# Recognition of a FeoA-like domain by a minibinder

The surface that this binder covers is an exposed β-strand edge, flanked on one side by helices bearing leucines and charged residues, and on the other by the face of a small sheet. It belongs to a ferrous iron transporter FeoA-like domain-containing protein from Erysipelotrichaceae.

Target sequence: MPLIIAPIGKSVKVLKYSIDEGSEKRLRDLGLVPGCQIAVVQECAGDIIVQIKDARIAINKTLARKIFVA

Starting binder, 92 residues: MKEVLEIIKEAGLEANLRLPSSVDERIEAIKEVKKVAEELAKRDVRILREFIKLVGREVFDSKAEVIEKGNRLPIFIGYDDVRFYFEVEKNN

Folding the sequences together gives this model.
Amino acid sequence: MPLIIAPIGKSVKVLKYSIDEGSEKRLRDLGLVPGCQIAVVQECAGDIIVQIKDARIAINKTLARKIFVA
Amino acid sequence: MKEVLEIIKEAGLEANLRLPSSVDERIEAIKEVKKVAEELAKRDVRILREFIKLVGREVFDSKAEVIEKGNRLPIFIGYDDVRFYFEVEKNN
Repeated sequence: MPLIIAPIGKSVKVLKYSIDEGSEKRLRDLGLVPGCQIAVVQECAGDIIVQIKDARIAINKTLARKIFVA
Repeated sequence: MKEVLEIIKEAGLEANLRLPSSVDERIEAIKEVKKVAEELAKRDVRILREFIKLVGREVFDSKAEVIEKGNRLPIFIGYDDVRFYFEVEKNN
């Protein structure tokens, strides 16, 4: 399912994303890669906030529609 | 800007201004930035905004934003589509 509709508080696994190379690099640089576990924590200022390791990452909605989780 | 640099020195963040690029090292730097931001939020939100702007530019080579929602101050550091996020409070 697209990350943007993932249930809040549920740990999900990143399957793939269909995004441009720039966005992919930025995600990779923060450790958000296929196979990683993340959890949506909240929405703030139009972004979704996800927990990955000990950090929280804000992802805009356009990008969140293109990241697929299970 | 001079005031923000003095705050960085007082907080012992000078070593963090030369951040390596690893994900884990960036996460540790964010934790230190949050500690300083919590103190600054209790002092002066204007100084907090200048600190976050400087850290975003100099430590993360990125943009930074502080939003004010009542007593809560969501803070974003990074590029527009993928950013570090944390939150501090003004009056606690």

All structures and binding outcomes here are computational estimates, and none has been measured.

In the starting model, the binder's third strand runs along the target's edge, with backbone hydrogen bonds from binder Asp81, Arg83 and Tyr85 to target Asn60, Ala58 and Arg56, respectively. The binder's second helix lies across target Asp29 to Gly31 and the turn at Lys53 and Asp54. Each round makes a pair of substitutions in the incumbent, the best binder so far.

## The paired strand and its entry loop

Round 1 combines I27V and R83L, and the variant is predicted to bind the target far worse. On the third strand, Leu83 keeps the backbone bond to target Ala58 and rests against it, but cannot replace arginine's salt bridge to target Asp47. In the helix, the shorter Val27 no longer reaches target Lys53, and binder Asp24 loses its salt bridge to that lysine. Either site could account for the loss.

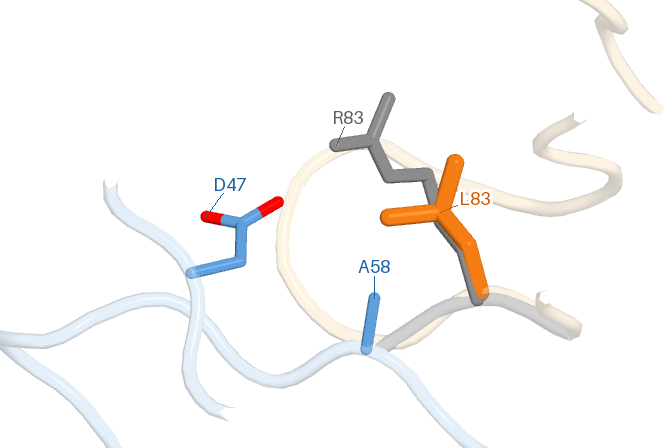
R83L beside target Asp47 and Ala58, with the old side chain gray, the new one orange and target residues blue. The close-ups each come from a single predicted structure, whose polar contacts are dashed; the text goes by what most predictions agree on, which may be fewer bonds.

Round 2 pairs D81T with R83L, and the modelled grip is far looser than before. Binder Asp81, in the loop entering the strand, normally hydrogen-bonds to target Ser23, pairs with target Arg26 and lies against target Leu63. This variant removes the charges at both 81 and 83. It cannot be placed reliably on the target, so its new contacts are unknown.

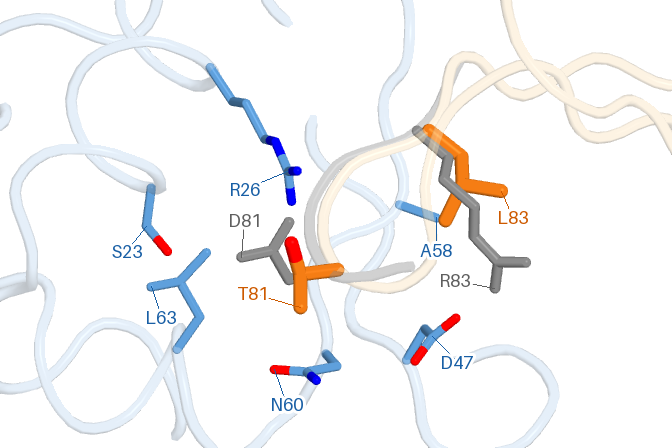
D81T and R83L with target Ser23, Arg26, Asp47, Ala58, Asn60 and Leu63.

In round 3, the computed effect of I67V and F84K on binding is a large reduction. Again no dependable arrangement emerges. Ile67, on the binder's first strand, only grazes target Ala45 in the incumbent, whereas Phe84 sits against target Leu30, Ala55 and Ile57. Putting a charge into that nonpolar patch is the likelier cause.

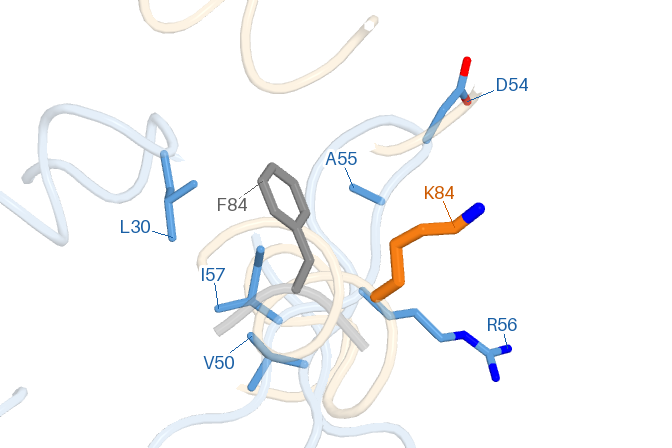
F84K, laid onto the earlier design's pose, near target Leu30, Ala55 and Ile57.

## The polar rim

Round 4 brings D24Q and K31R, and the prediction is essentially no change in binding. These helix positions give up their salt bridges to target Lys53 and Asp54, and neither new side chain finds a lasting partner. Binder Glu87 gains a hydrogen bond to target Gln42. That may compensate, or the bridges may be worth little, as is common where water competes for charged groups. The starting design stays.

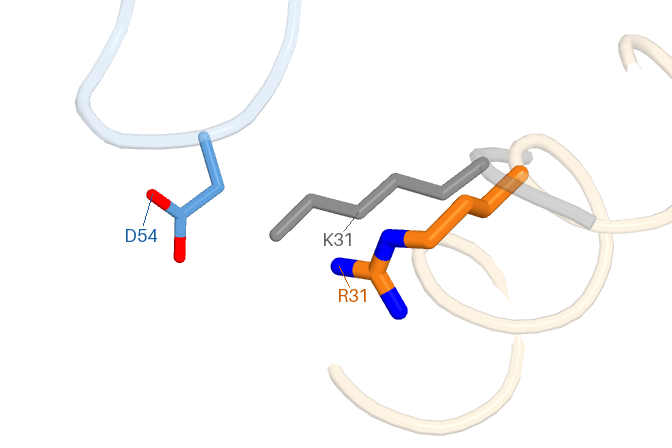
K31R beside target Asp54.

For the K69Y and D81N variant of round 5, the interface is expected to bind about the same, and neither substitution is kept. Position 69, on the first strand, skims target Cys44 and Ala45 with either side chain. Asn81 preserves the contacts with target Ser23, Asn60 and Leu63, and exchanges the salt bridge to target Arg26 for a hydrogen bond. Aspartate's size and hydrogen bonding may therefore matter more than its charge.

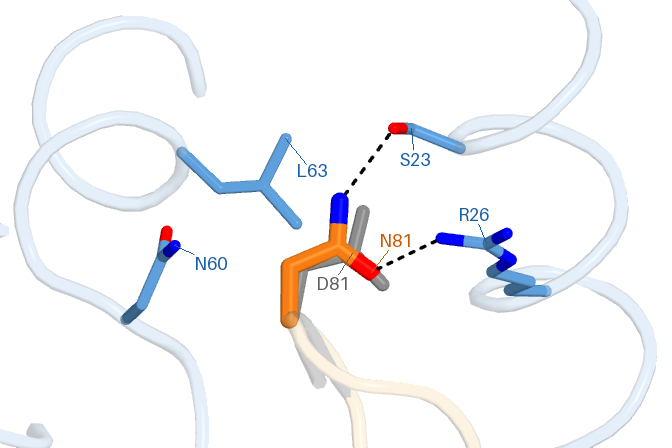
D81N among target Ser23, Arg26, Asn60 and Leu63.

In round 6, I27T with D80N is predicted roughly to preserve affinity. Thr27 gives up isoleucine's packing along the target's turn and only brushes Asp54 and Ala55, while binder loop residue 80 has no stable partner in either form. The bridge from binder Asp24 to target Lys53 also disappears. Similar helix losses occur in round 1, which points toward R83L as the costly substitution there. The incumbent is unchanged.

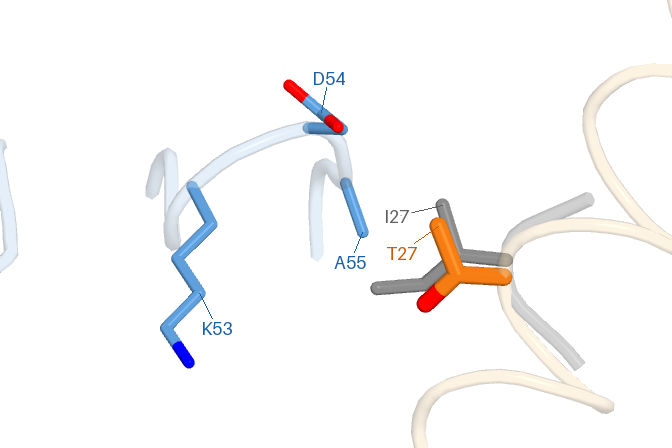
I27T beside target Lys53, Asp54 and Ala55.

## The nonpolar patches beside the strand

The R83V and F84I variant of round 7 binds far worse, by prediction. Val83 keeps the backbone bond to target Ala58 but forfeits the salt bridge to target Asp47. Ile84 loses the ring's packing against target Leu30 and Ala55 and scarcely meets Ile57. Both β-branched residues generally suit strands, but that apparently cannot make up for the missing side-chain contacts.

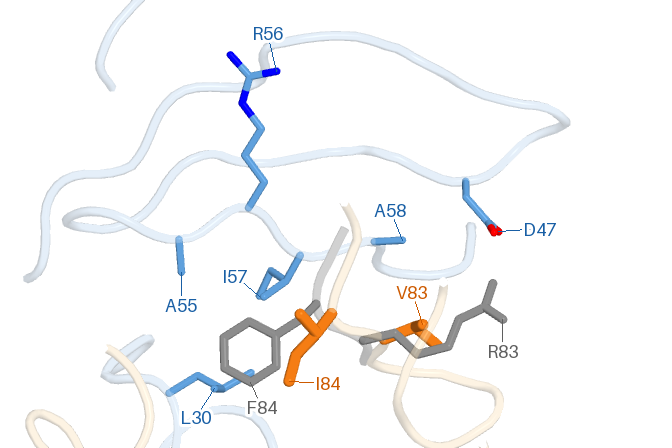
R83V and F84I with target Leu30, Asp47, Ala55, Arg56, Ile57 and Ala58.

Round 8 introduces V82A and Y85F, and the predicted grip is tighter than before. Tyr85 hydrogen-bonds to target Gln42; Phe85 packs against it instead, while retaining target Cys44, Ile49 and Arg56 as neighbors. Ala82 touches target Leu27 and Leu30 more lightly than valine does. Shedding a hydroxyl may make the ring cheaper to bury, or a smaller residue at 82 may let the strand settle, but the round cannot separate these ideas. Both substitutions enter the incumbent.

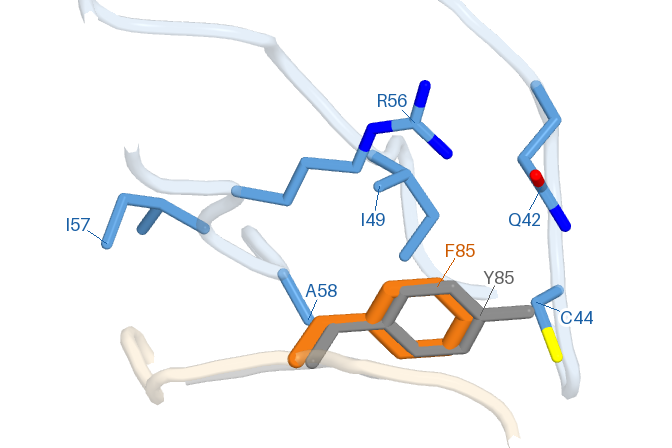
Y85F among target Gln42, Cys44, Ile49 and Arg56.

In round 9, the modelled effect of F76H and A82F, judged against the new incumbent, is a large reduction in binding. Phe82 reaches widely into the target, including Leu27, Leu30, Leu32, Ile59 and Leu63. Yet His76, on the second strand, loses phenylalanine's contact with target Cys44, and binder Pro74 and Phe85 lose that residue too. The bulky ring may lever the binder's sheet away, or histidine may be too polar for its site. Added contacts in one place do not guarantee a better interface.

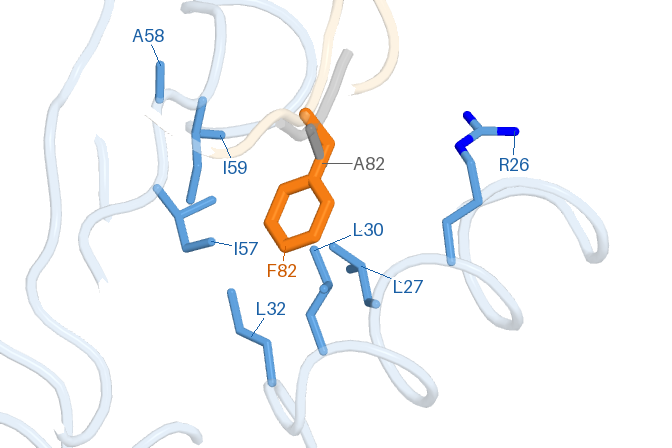
A82F among target Arg26, Leu27, Leu30, Leu32, Ile57 and Ile59.

For I27L with F85M in round 10, the prediction is a loss of binding. Met85 holds the backbone bond to target Arg56 but none of the ring's packing across target Gln42, Cys44, Ile49 and Arg56. In the helix, Leu27 makes only glancing contact with the target's turn. Since round 6 tolerates weak packing at 27, exchanging a flat ring for a flexible chain is the more plausible cause.

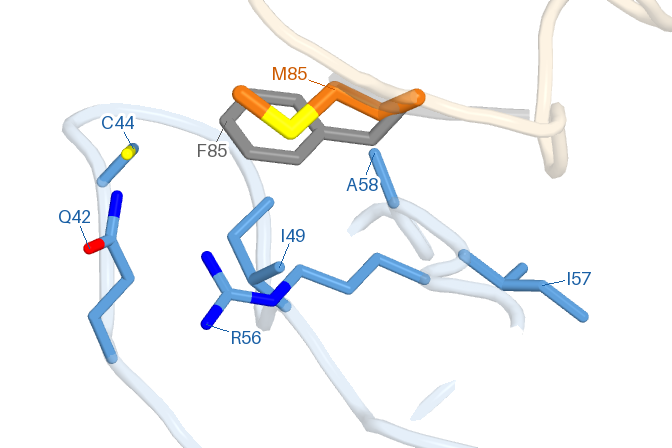
F85M with target Gln42, Cys44, Ile49 and Arg56.

## The second helix and the target's turn

With R26Y and E87A in round 11, the interface is computed to bind far worse. In this comparison, binder residue 26 only grazes target Asp29, whether as arginine or tyrosine. Further along the third strand, Ala87 loses glutamate's faint contact with target Gln42. These small differences do not explain so large a drop.

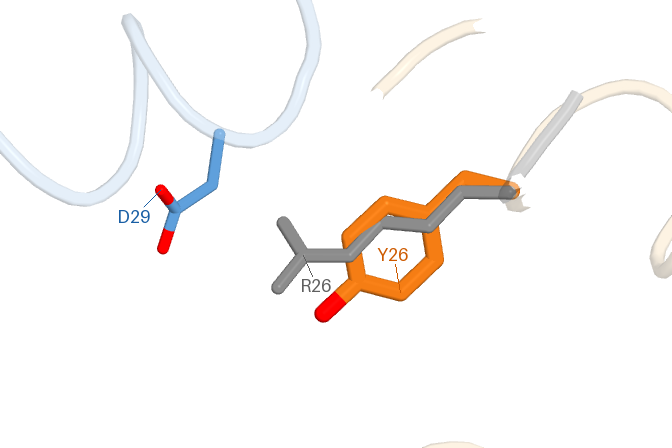
Binder substitution R26Y beside target Asp29.

In round 12, R18K with I27R is predicted to enhance affinity over the incumbent. Binder loop residue 18 has no persistent target contact before or after. Arg27 keeps the packing against target Ala55, loses that against Asp54 and brings its positive charge near target Lys53, while binder Glu28 comes close to target Asp54. Like charges ordinarily repel, so the contacts leave the gain unexplained. Both substitutions are carried forward, joining V82A and Y85F.

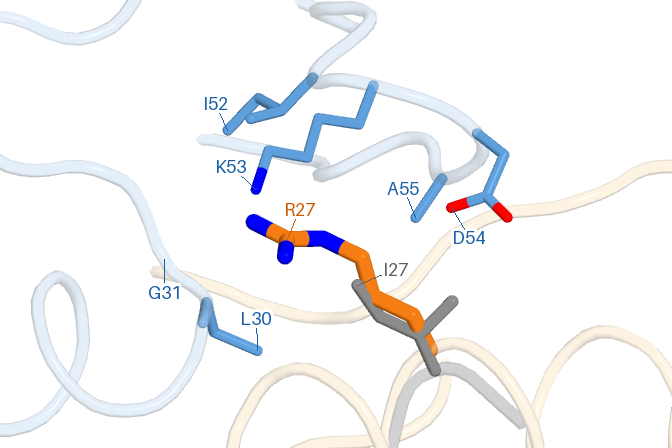
I27R near target Leu30, Gly31, Lys53, Asp54 and Ala55.

## The loop, the sheet and the adjoining helix

The D81F and E87N variant of round 13 is expected to bind worse. Phe81 retains the backbone bond to target Asn60 and lies against target Ser23, Arg26 and Leu63, but its ring cannot supply aspartate's hydrogen bond or salt bridge. Target Gln42 also loses its light contact with binder residue 87 and its packing with Phe85. Packing at 81 seems a poor exchange for polar bonds, although E87N may share the blame.

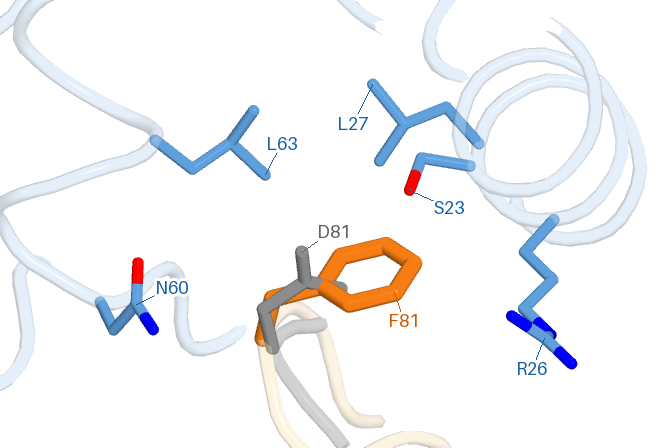
D81F among target Ser23, Arg26, Leu27, Asn60 and Leu63.

Round 14 combines F76D and D81E, and the computed grip is looser than before. Glu81 keeps the salt bridge to target Arg26, but the longer side chain misses target Ser23. Asp76 gives up the ring's cover of target Cys44 and hardly reaches Ala58, while binder Pro74 and Phe85 also shed some packing. A carboxylate probably suits that small nonpolar patch poorly, though either substitution could contribute.

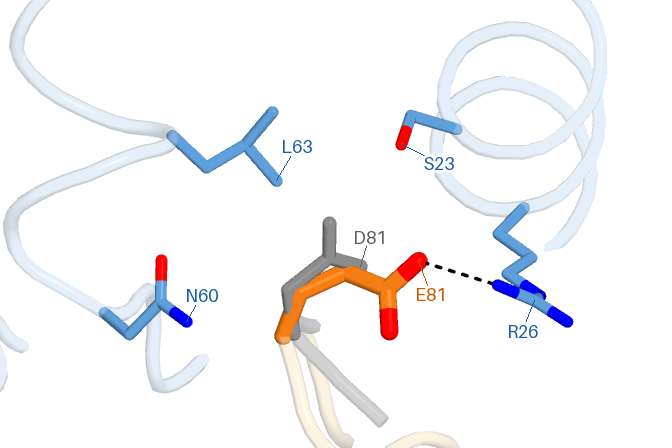
D81E with target Ser23, Arg26, Asn60 and Leu63.

In round 15, the predicted effect of I67K and F84Y on binding is a reduction. Lys67 rests against target Ala45 more fully than isoleucine does, and Tyr84 meets target Leu30 and Ile57 just as phenylalanine does. No lost contact accounts for the result. One possibility is the cost of drawing a hydroxyl or a charged side chain out of water and onto nonpolar surface.

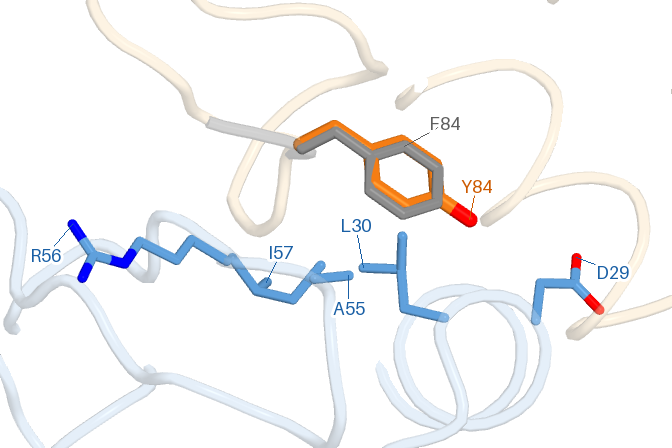
F84Y near target Asp29, Leu30, Ala55 and Ile57.

Round 16 makes R27I and K69E, and the modelled verdict on binding is a loss. Ile27 regains its packing against target Asp54 and the close like charges disappear, while Glu69 remains at the fringe by target Cys44. Because Lys18 is still present, the result hints that Arg27 supplies the gain in round 12. The charge reversal at 69 prevents a firm assignment.

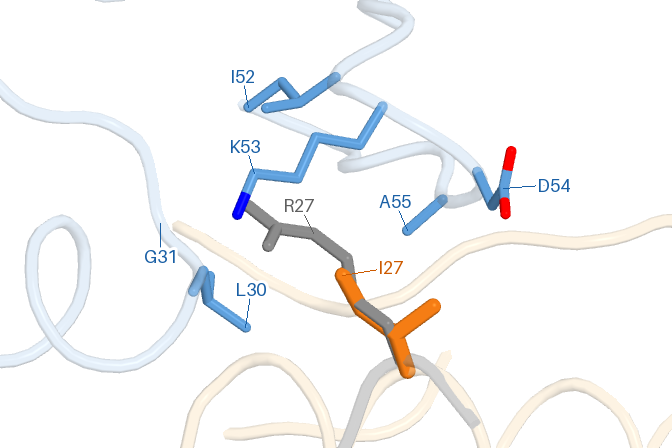
R27I beside target Leu30, Gly31, Lys53, Asp54 and Ala55.

For the D81I and F85H variant of round 17, the interface is predicted to bind far worse. Ile81 touches target Ser23 and Arg26 without bonding to them and loses target Leu63. His85 stays against target Ile49 and Arg56 but leaves Gln42 and Cys44. The backbone bonds survive at both positions, suggesting that strand pairing needs support from well-matched side chains.

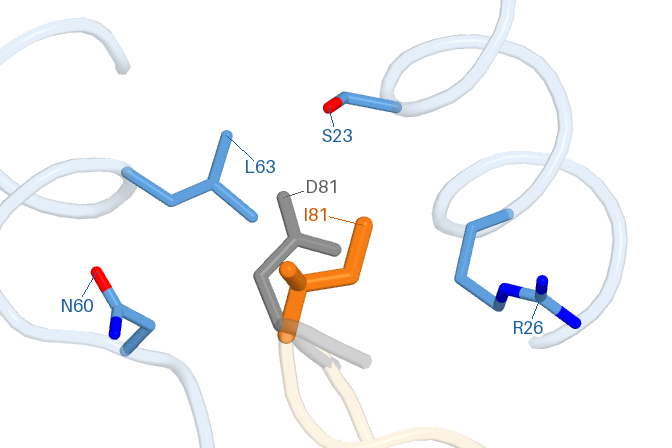
D81I with target Ser23, Arg26, Asn60 and Leu63.

In round 18, R83Y with F85V is predicted to reduce affinity sharply. Tyr83 offers target Asp47 a hydrogen bond in place of the salt bridge. The short Val85 contacts target Arg56 and Ile57 but no longer spans Gln42, Cys44 and Ile49, and binder Pro74 and Phe76 lose packing as well. Losing the charge and the broad ring together plausibly weakens this whole side of the interface.

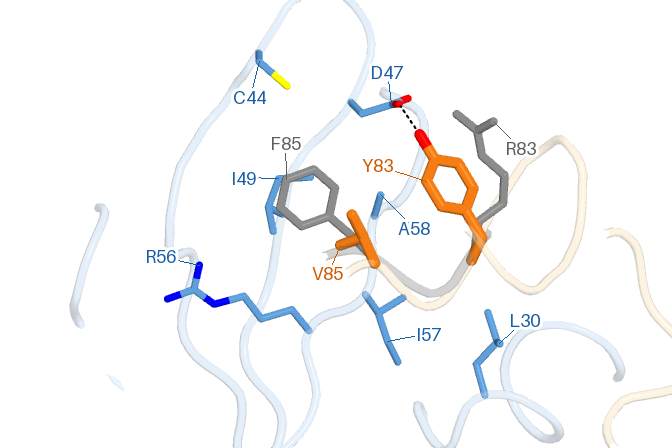
F85V and R83Y with target Cys44, Asp47, Ile49, Arg56, Ile57 and Ala58.

The R26N and R27T variant of round 19 is computed to bind worse. In this incumbent, binder Arg26 hydrogen-bonds to the backbone of target Asp29, which the shorter Asn26 only brushes. Thr27 rests against target Asp54 instead of Ala55. As in round 16, separating the like charges brings no net benefit, and the reach of one or both arginines may matter more. The incumbent stays.

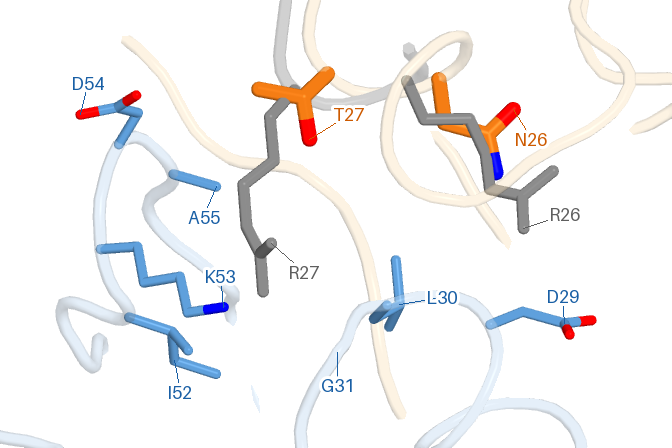
R27T and R26N near target Asp29, Leu30, Lys53, Asp54 and Ala55.

## The interface as a whole

The best design is the one from round 12, which carries R18K, I27R, V82A and Y85F. It is predicted to bind far better than the starting design, and its interface is modelled with confidence.

Final binder: MKEVLEIIKEAGLEANLKLPSSVDERREAIKEVKKVAEELAKRDVRILREFIKLVGREVFDSKAEVIEKGNRLPIFIGYDDARFFFEVEKNN

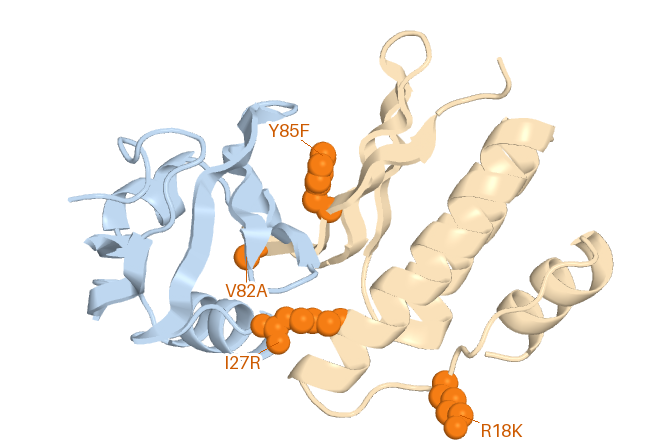
The final complex, with the target pale blue, the binder pale orange and the side chains that differ from the start as orange spheres.

The predictions favor a binder that pairs its backbone with target Arg56, Ala58 and Asn60 and supports that pairing with phenylalanines: Phe84 against target Leu30 and Ile57, Phe85 across target Gln42, Cys44, Ile49 and Arg56, and Phe76 over target Cys44 and Ala58. They favor arginine at 83, opposite target Asp47, since every variant lacking it fares far worse. Position 81 suits a short polar residue, aspartate or asparagine, that reaches both Ser23 and Arg26 of the target, and position 82 suits a small one. On the binder's helix, arginines at 26 and 27 are preferred, for reasons the contacts only partly reveal, while the salt bridges from 24 and 31 appear dispensable.

The predictions disfavor bulk at 82, nonpolar residues at 81, loss of the charge at 83, and polar or nonaromatic replacements for the phenylalanines. Because every substitution is tested with a partner, each of these preferences is an inference from paired changes.